A histidine sits on a glycine-rich loop at the binding site of a bacterial CoA pyrophosphatase, the target for this 63-residue minibinder. The structures and binding effects described here are all computed, and none has been measured.

Target sequence: MSDSVATSEEIAQSTLTEAAVLVPVFRDPAGVLRVILVLRGPGGPHGGQIGLPGGRRESSDPDSRAAALREAQEEIGLDPDSVDVLAELDSVETASTGFRIIPFLARVNRLPSNWILQESELAEIYEEAIDDLLLSDRRSIETWQLPHWSGPREIPFVWLRGHKLWGATYRILDSVLPRVLAGEWAF

Starting binder: GPDLYALELNDPALIAAIAAARKLPPEERREEMRKIWHEVFVGMRELGLVDMSDEQIEAVVSQ

A model of the two together, with the target as the first chain:
């Protein structure tokens, strides 16, 4: 047992909790590349936020990849055997909340007949055309000022179905979706 | 269930306030963290970024 007080840096690093998300992509029958997104339900701190399937890594998860697949199965009924994980993407830290999010790009080879929504966490599931998410008229920047911030900040977002897609989800998608459209991976 | 993992508010002043609160004794730490997050969630609601009642905010920040 350590008998010394850890430095501020050591404490901050030791408190980061690992989370994993799936970026599930498929090509629909018309040949359109689509990404599966979720609308988080009102019963939690993400109420009304658009996100990716995912959540905290649990002790039963052998790694973050397993956590992303487990959460996708739990939240939207996505069968892990129908999914090929194509890449581990750069992590995103939500340092104010103490998380490190590891995203995994996945090809969905077989969609379920019906999505199985975990109603305690999710309100809706969307199959969004990737081209639509990258349209300039769906994208905007706003100046936000929140308590405890050092000052106003410009926050980029995507308008989607009357919701703002922003934050970690925005950063993950903005980084990977252009690469998906460019054909870096097969779908 | 979902934690705060997808809530990205990486402002250096907010991060510093949270780090300072984590150094407090347990009772003071819990209260200071609750105050910080309550104010942040109220602000986010004012901006239309979350759709939470007062009761839902209190439930989240009291964990």
């Amino acid at each position: 047992m350590s008998d010394s007080v850890a430095t501020s840096e050591e404490i901050a690093q030791s408190t980061l909790t690992e989370a994993a998300v799936l970026v599930p992509v498929f090509r629909d029958p018309a040949g359109v590349l689509r990404v599966i997104l979720v609308l988080r339900g009102p019963g939690g701190p993400h109420g009304g936020q658009i996100g990716l399937p995912g959540g905290r890594r649990e002790s039963s998860d052998p790694d973050s990849r397993a956590a992303a697949l487990r959460e996708a199965q739990e939240e939207i009924g996505l069968d892990p055997d129908s999914v090929d994980v194509l890449a581990e993407l750069d992590s995103v830290e939500t340092a104010s909340t103490g998380f490190r999010i590891i995203p995994f790009l996945a090809r969905v080879n077989r969609l379920p007949s019906n999505w199985i929504l975990q109603e305690s966490e999710l309100a809706e599931i969307y199959e969004e055309a990737i081209d639509d998410l990258l349209l300039s008229d769906r994208r905007s920047i706003e100046t936000w000022q929140l308590p405890h911030w050092s000052g106003p900040r410009e926050i980029p977002f995507v308008w989607l179905r009357g919701h703002k897609l922003w934050g970690a989800t925005y950063r993950i998608l903005d980084s990977v979706l252009p690469r998906v459209l460019a054909g870096e991976w097969a779908f | 269930g979902p934690d705060l993992y997808a809530l990205e508010l990486n402002d250096p002043a907010l991060i510093a306030a949270i780090a300072a609160a984590r150094k407090l004794p347990p009772e003071e730490r819990r209260e200071e963290m609750r105050k910080i997050w309550h104010e942040v969630f109220v602000g986010m609601r004012e901006l239309g970024l979350v759709d939470m009642s007062d009761e839902q905010i209190e439930a989240v920040v009291s964990q």

Binder residues are spelled out (tyrosine 5), while target residues take three-letter names (His46).

## Trial 1: The N-terminal loop and first helix

Tyrosine 5 lies against Phe99 and hydrogen-bonds to Arg40, glutamate 8 pairs with Arg171, and alanine 13 touches Ser150. Does mutating tyrosine 5 to tryptophan, glutamate 8 to aspartate and alanine 13 to proline weaken the binder?

Yes, it is predicted to be weaker. Tryptophan reaches Val21 but loses tyrosine's side-chain hydrogen bonds, aspartate loses a bond to the Ala168 backbone, and proline adds Trp149. No mutation can be singled out.

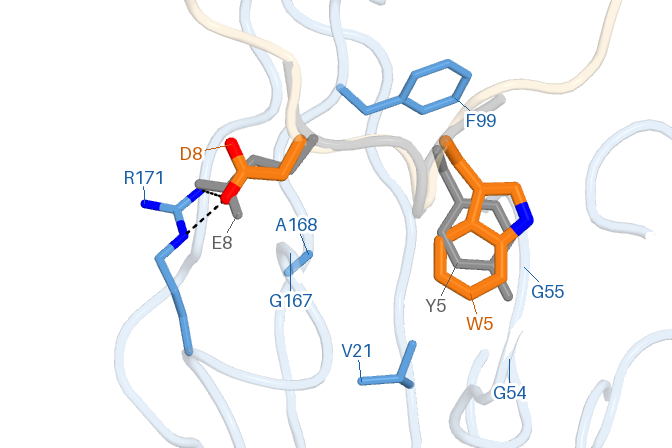
Tyrosine 5 to tryptophan and glutamate 8 to aspartate, with old side chains gray, new ones orange, and target residues including Phe99 and Arg171 blue. Only one of the repeated predictions is pictured each time, with dashes for its possible hydrogen bonds; a bond that most other predictions lack is treated as absent in the text.

## Trial 2: Neighbors in the loop

Leucine 4 contacts Pro45 and Thr97, while tyrosine 5 fills a pocket lined by Ala19, Gly54, Gly55, Phe99 and Ile101. Do leucine 4 to asparagine and tyrosine 5 to leucine reduce affinity?

Yes, predicted affinity falls. Asparagine turns toward His46 and Gln49, and leucine loses Gly54 and the hydrogen bonds. The pocket may need a larger ring.

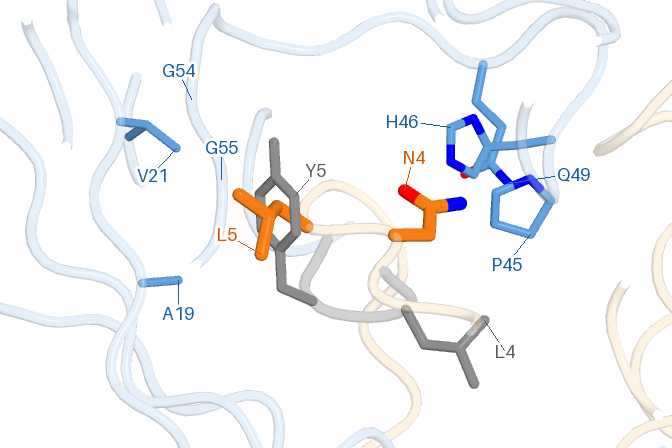
Leucine 4 to asparagine and tyrosine 5 to leucine, near Ala19, Pro45 and His46.

## Trial 3: Three separate patches

Leucine 14 nestles among Ser96, His148 and Trp149, leucine 47 meets Trp144 and Leu146, and aspartate 51 grazes Gly47. What do leucine 14 to glutamine, leucine 47 to tryptophan and aspartate 51 to tyrosine do to the complex?

They weaken it in the model. All three form new hydrogen bonds, but tryptophan loses Leu146. Burying a polar glutamine may also cost more than its bonds return.

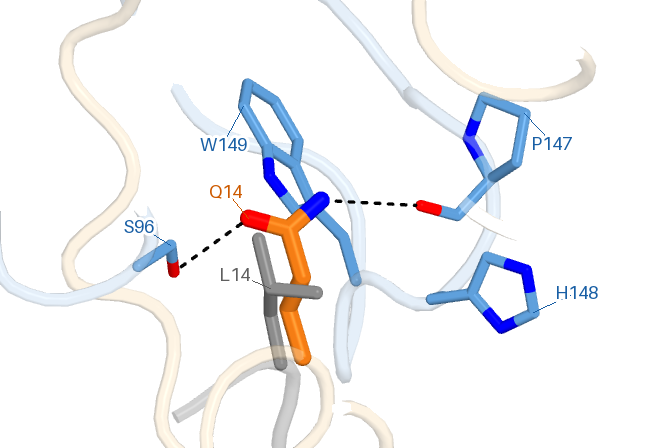
Leucine 14 to glutamine, beside Ser96, His148 and Trp149.

## Trial 4: Two leucines

Leucine 7 touches His46, and leucine 14 spans Ser96 and Trp149. Do leucine 7 to methionine and leucine 14 to isoleucine make a weaker binder?

Yes, the prediction is weaker. Methionine adds Gln49, but isoleucine loses Ser96, perhaps because it branches closer to the backbone.

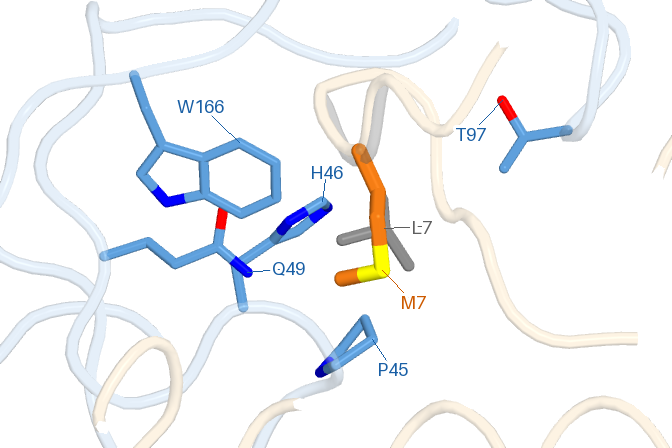
Leucine 7 to methionine, near His46 and Gln49.

## Trial 5: Shorter acids

Glutamate 8 forms a salt bridge with Arg171, and glutamate 39 hydrogen-bonds to His148. Do glutamate 8 to aspartate and glutamate 39 to aspartate reduce affinity?

No, computed affinity seems steady. Both interactions survive, suggesting that either length can reach. The starting binder remains the best design so far.

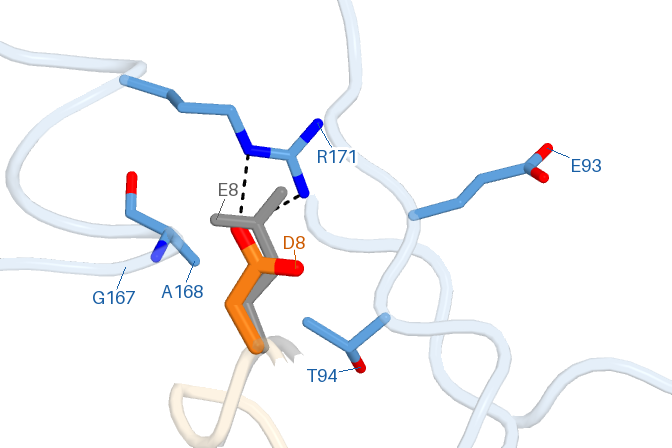
Glutamate 8 to aspartate, beside Ala168 and Arg171.

## Trial 6: Around the pocket

Tyrosine 5 bonds to Arg40, alanine 6 hardly contacts the target, and isoleucine 15 rests on Ala95 and Ser96. How do tyrosine 5 to tryptophan, alanine 6 to glutamate and isoleucine 15 to valine affect the complex?

They are predicted to strengthen it, and all three are carried forward. Tryptophan extends to Val21, glutamate forms a salt bridge with Arg40, and valine keeps isoleucine's contacts. Tryptophan also appeared in the weaker trial 1, so it may work best when a neighbor takes over Arg40.

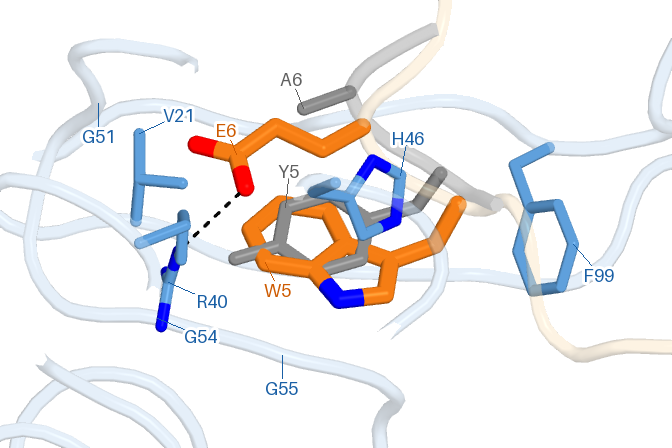
Tyrosine 5 to tryptophan and alanine 6 to glutamate, near Val21, Arg40 and Phe99.

## Trial 7: Smaller helix residues

In the best design so far, alanine 13 touches Trp149 and Ser150, while leucine 14 and glutamate 39 meet His148. Do alanine 13 to glycine, leucine 14 to alanine and glutamate 39 to aspartate weaken the binder?

Yes, it is expected to be far weaker. Aspartate keeps its bond, but positions 13 and 14 lose nearly all their packing. That probably leaves Trp149 less covered, and glycine may loosen the helix.

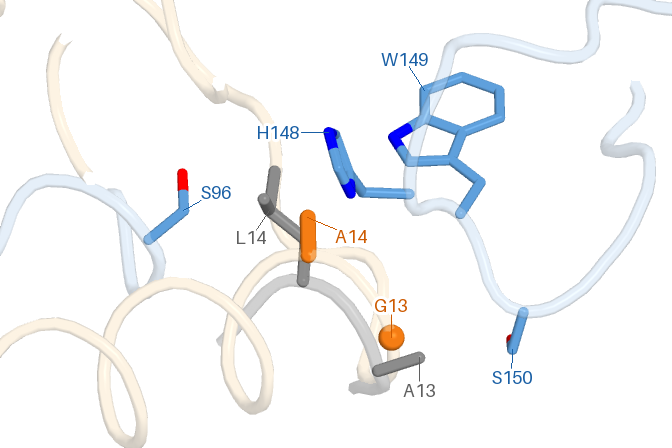
Alanine 13 to glycine and leucine 14 to alanine, facing His148, Trp149 and Ser150.

## Trial 8: Beside Trp166

Leucine 7 now contacts Trp166, as does methionine 44. Do leucine 7 to arginine and methionine 44 to glutamine reduce affinity?

Yes, modelled affinity drops sharply. Arginine swings toward Pro45 and His46, and glutamine touches only Leu146. Both leave Trp166, whose ring likely prefers nonpolar company.

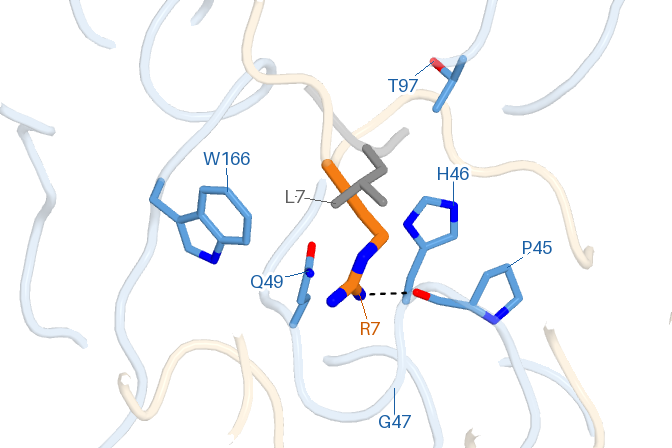
Leucine 7 to arginine, with Pro45, His46 and Trp166.

## Trial 9: Conservative swaps

Aspartate 3 pairs with Arg56, leucine 7 meets Trp166, and isoleucine 18 brushes Ser96. What do aspartate 3 to glutamate, leucine 7 to methionine and isoleucine 18 to valine do to the complex?

They weaken the predicted complex. Valine changes little, but the Arg56 salt bridge and position 7's contact with Trp166 disappear. Either loss could explain the result.

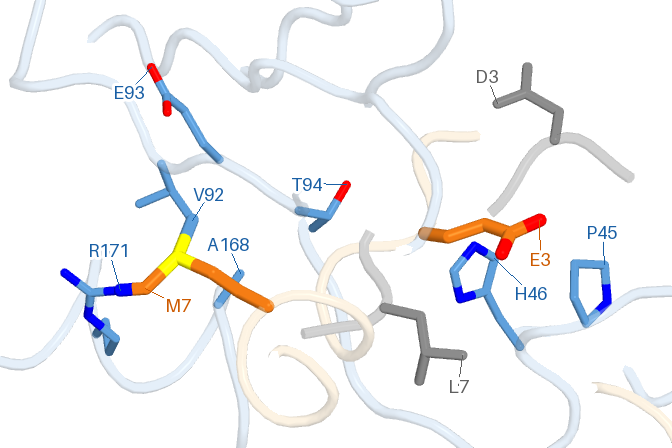
Aspartate 3 to glutamate and leucine 7 to methionine, near His46 and Thr94, with the old binder overlaid on the new pose.

## Trial 10: Positions 4, 6 and 43

Leucine 4 contacts Pro45 and Thr97, glutamate 6 pairs with Arg40, and glycine 43 skims Pro147. Do leucine 4 to tyrosine, glutamate 6 to methionine and glycine 43 to alanine make a weaker binder?

No, predicted binding is about the same, and none is kept. Tyrosine preserves leucine's contacts, methionine lies along Arg40, His46 and Gln49, and alanine reaches Pro147. Added packing may offset the lost salt bridge.

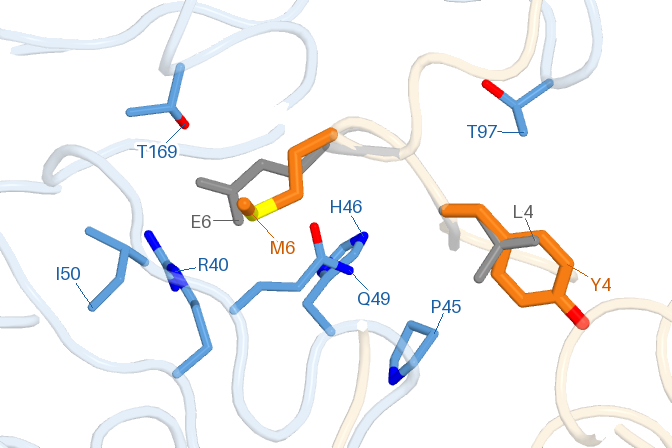
Leucine 4 to tyrosine and glutamate 6 to methionine, near Arg40, His46 and Thr97.

## Trial 11: A ring at position 14

Leucine 7 touches Trp166, leucine 14 touches Trp149, and glutamate 39 bonds to His148. Do leucine 7 to methionine, leucine 14 to tryptophan and glutamate 39 to aspartate reduce affinity?

Yes, computed affinity falls steeply. Aspartate holds its bond, but methionine shifts to His46 and tryptophan loses Trp149. The ring may be too bulky for leucine's space.

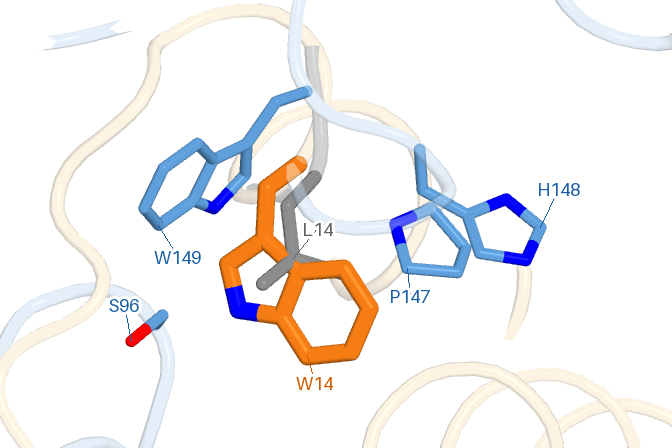
Leucine 14 to tryptophan, beside Ser96, His148 and Trp149.

## Trial 12: Positions 5, 10 and 15

Tryptophan 5 fills the pocket, asparagine 10 bonds to the backbone of Glu93 and Ala95, and valine 15 rests on Ala95 and Ser96. What do tryptophan 5 to glutamine, asparagine 10 to leucine and valine 15 to tyrosine do to the complex?

They weaken it greatly in the model, and the binder shifts position. All three lose their original contacts, probably removing several anchors at once.

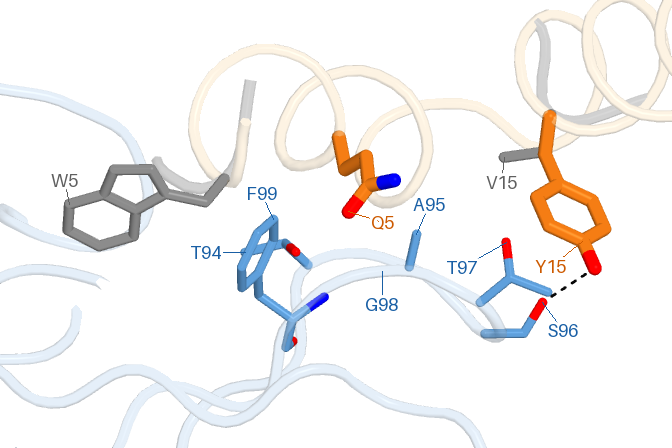
Tryptophan 5 to glutamine and valine 15 to tyrosine, near Ala95, Ser96 and Phe99, with the old binder overlaid on the new pose.

## Trial 13: The end of the loop

Leucine 9 sits among Leu146, Trp149 and Trp166, while asparagine 10 bonds to the target's backbone, as does glutamine 56 at Pro42. Do leucine 9 to phenylalanine, asparagine 10 to valine and glutamine 56 to threonine weaken the binder?

Yes, it is predicted to be much weaker. Phenylalanine keeps leucine's partners, but the other two lose their hydrogen bonds. Valine, like leucine before it, has no side-chain amide to offer, a plausible cause.

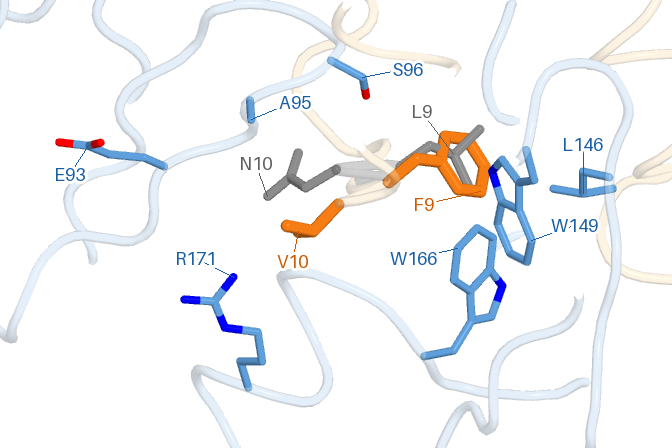
Leucine 9 to phenylalanine and asparagine 10 to valine, near Glu93, Ala95 and Trp149.

## Trial 14: Three leucines

Leucine 4 contacts Pro45 and Thr97, leucine 9 meets Trp149 and Trp166, and leucine 49 meets Trp144 and Trp166. Do leucine 4 to glutamine, leucine 9 to phenylalanine and leucine 49 to glutamate reduce affinity?

Yes, expected affinity is far lower. Glutamine leaves Pro45 and Thr97, and tryptophan 5 loses part of its pocket. Glutamate pairs with Lys164 but abandons Trp166 and approaches Glu142, which may repel it. Phenylalanine again keeps its contacts, though crowding remains possible.

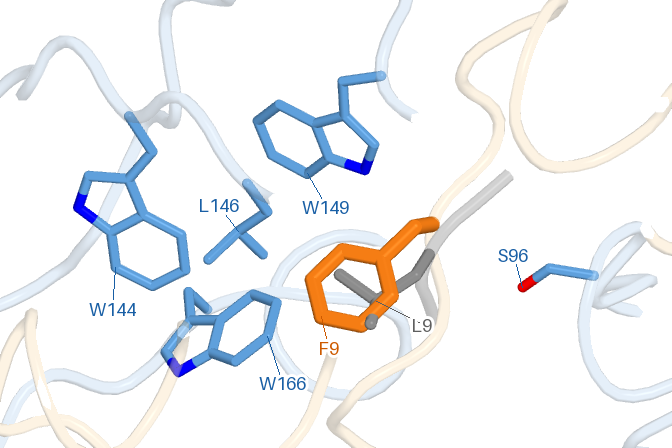
Leucine 9 to phenylalanine, among Leu146, Trp149 and Trp166.

## Trial 15: Trimming two side chains

Glutamate 39 bonds to His148, and leucine 49 lies against Trp144 and Trp166. What do glutamate 39 to aspartate and leucine 49 to valine do to the complex?

They strengthen the modelled complex, and both are carried forward. Aspartate adds packing against His148, and valine keeps both tryptophans. The fit may be snugger, but such similar contacts explain little.

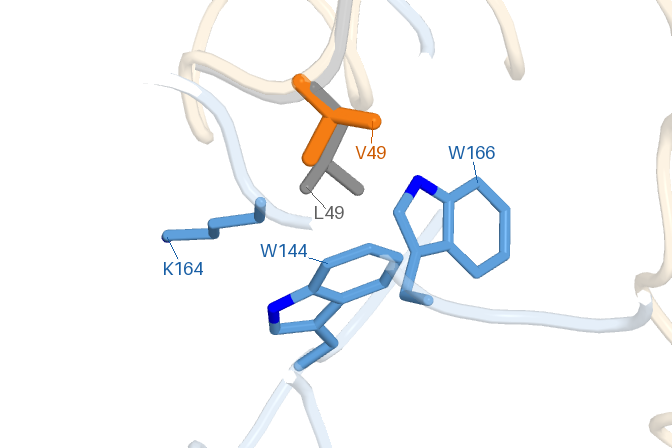
Leucine 49 to valine, beside Trp144, Lys164 and Trp166.

## Trial 16: The interface edge

Alanine 17 and serine 62 make no lasting target contact, and isoleucine 18 only grazes Ser96. Do alanine 17 to glutamate, isoleucine 18 to valine and serine 62 to threonine make a weaker binder?

No, it is predicted to be stronger, and all three are kept. Glutamate hydrogen-bonds to His148, while the other two gain no contacts. Elsewhere, arginine 22 reaches the Thr97 backbone. The His148 bond is a plausible contributor, though it was not tested alone.

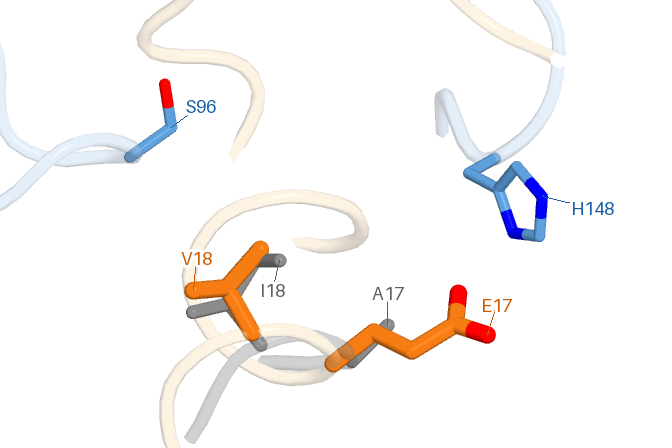
Alanine 17 to glutamate and isoleucine 18 to valine, near Ser96 and His148.

## What this target wants

The best design overall combines the mutations of trials 6, 15 and 16. It is predicted to bind far better than the starting binder, with a confidently modelled interface.

Final binder: GPDLWELELNDPALVAEVAAARKLPPEERREEMRKIWHDVFVGMRELGVVDMSDEQIEAVVTQ

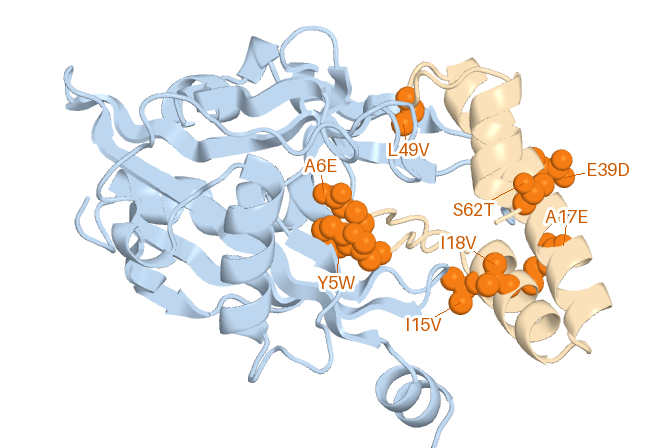
The final complex, with the target pale blue, the binder pale orange and the mutated side chains as orange spheres.

Because mutations came in groups, individual preferences are inferences. The predictions favor a large aromatic at position 5 for the Phe99 pocket, leucine or tyrosine at 4, and asparagine at 10 to bond with the target's backbone. They favor nonpolar side chains against Trp144, Trp149 and Trp166: leucines at 7, 9, 14 and 47, methionine at 44 and valine at 49.

Around that core, acids at 3, 6, 8 and 11 meet Arg56, Arg40, Arg171 and Arg153, although position 6 also appears to accept methionine. Acids at 17 and 39 suit His148. The predictions argue against shrinking position 5, replacing leucine 14 or asparagine 10, and putting polar side chains at 4, 7, 44 or 49, even when they offer a new hydrogen bond or salt bridge.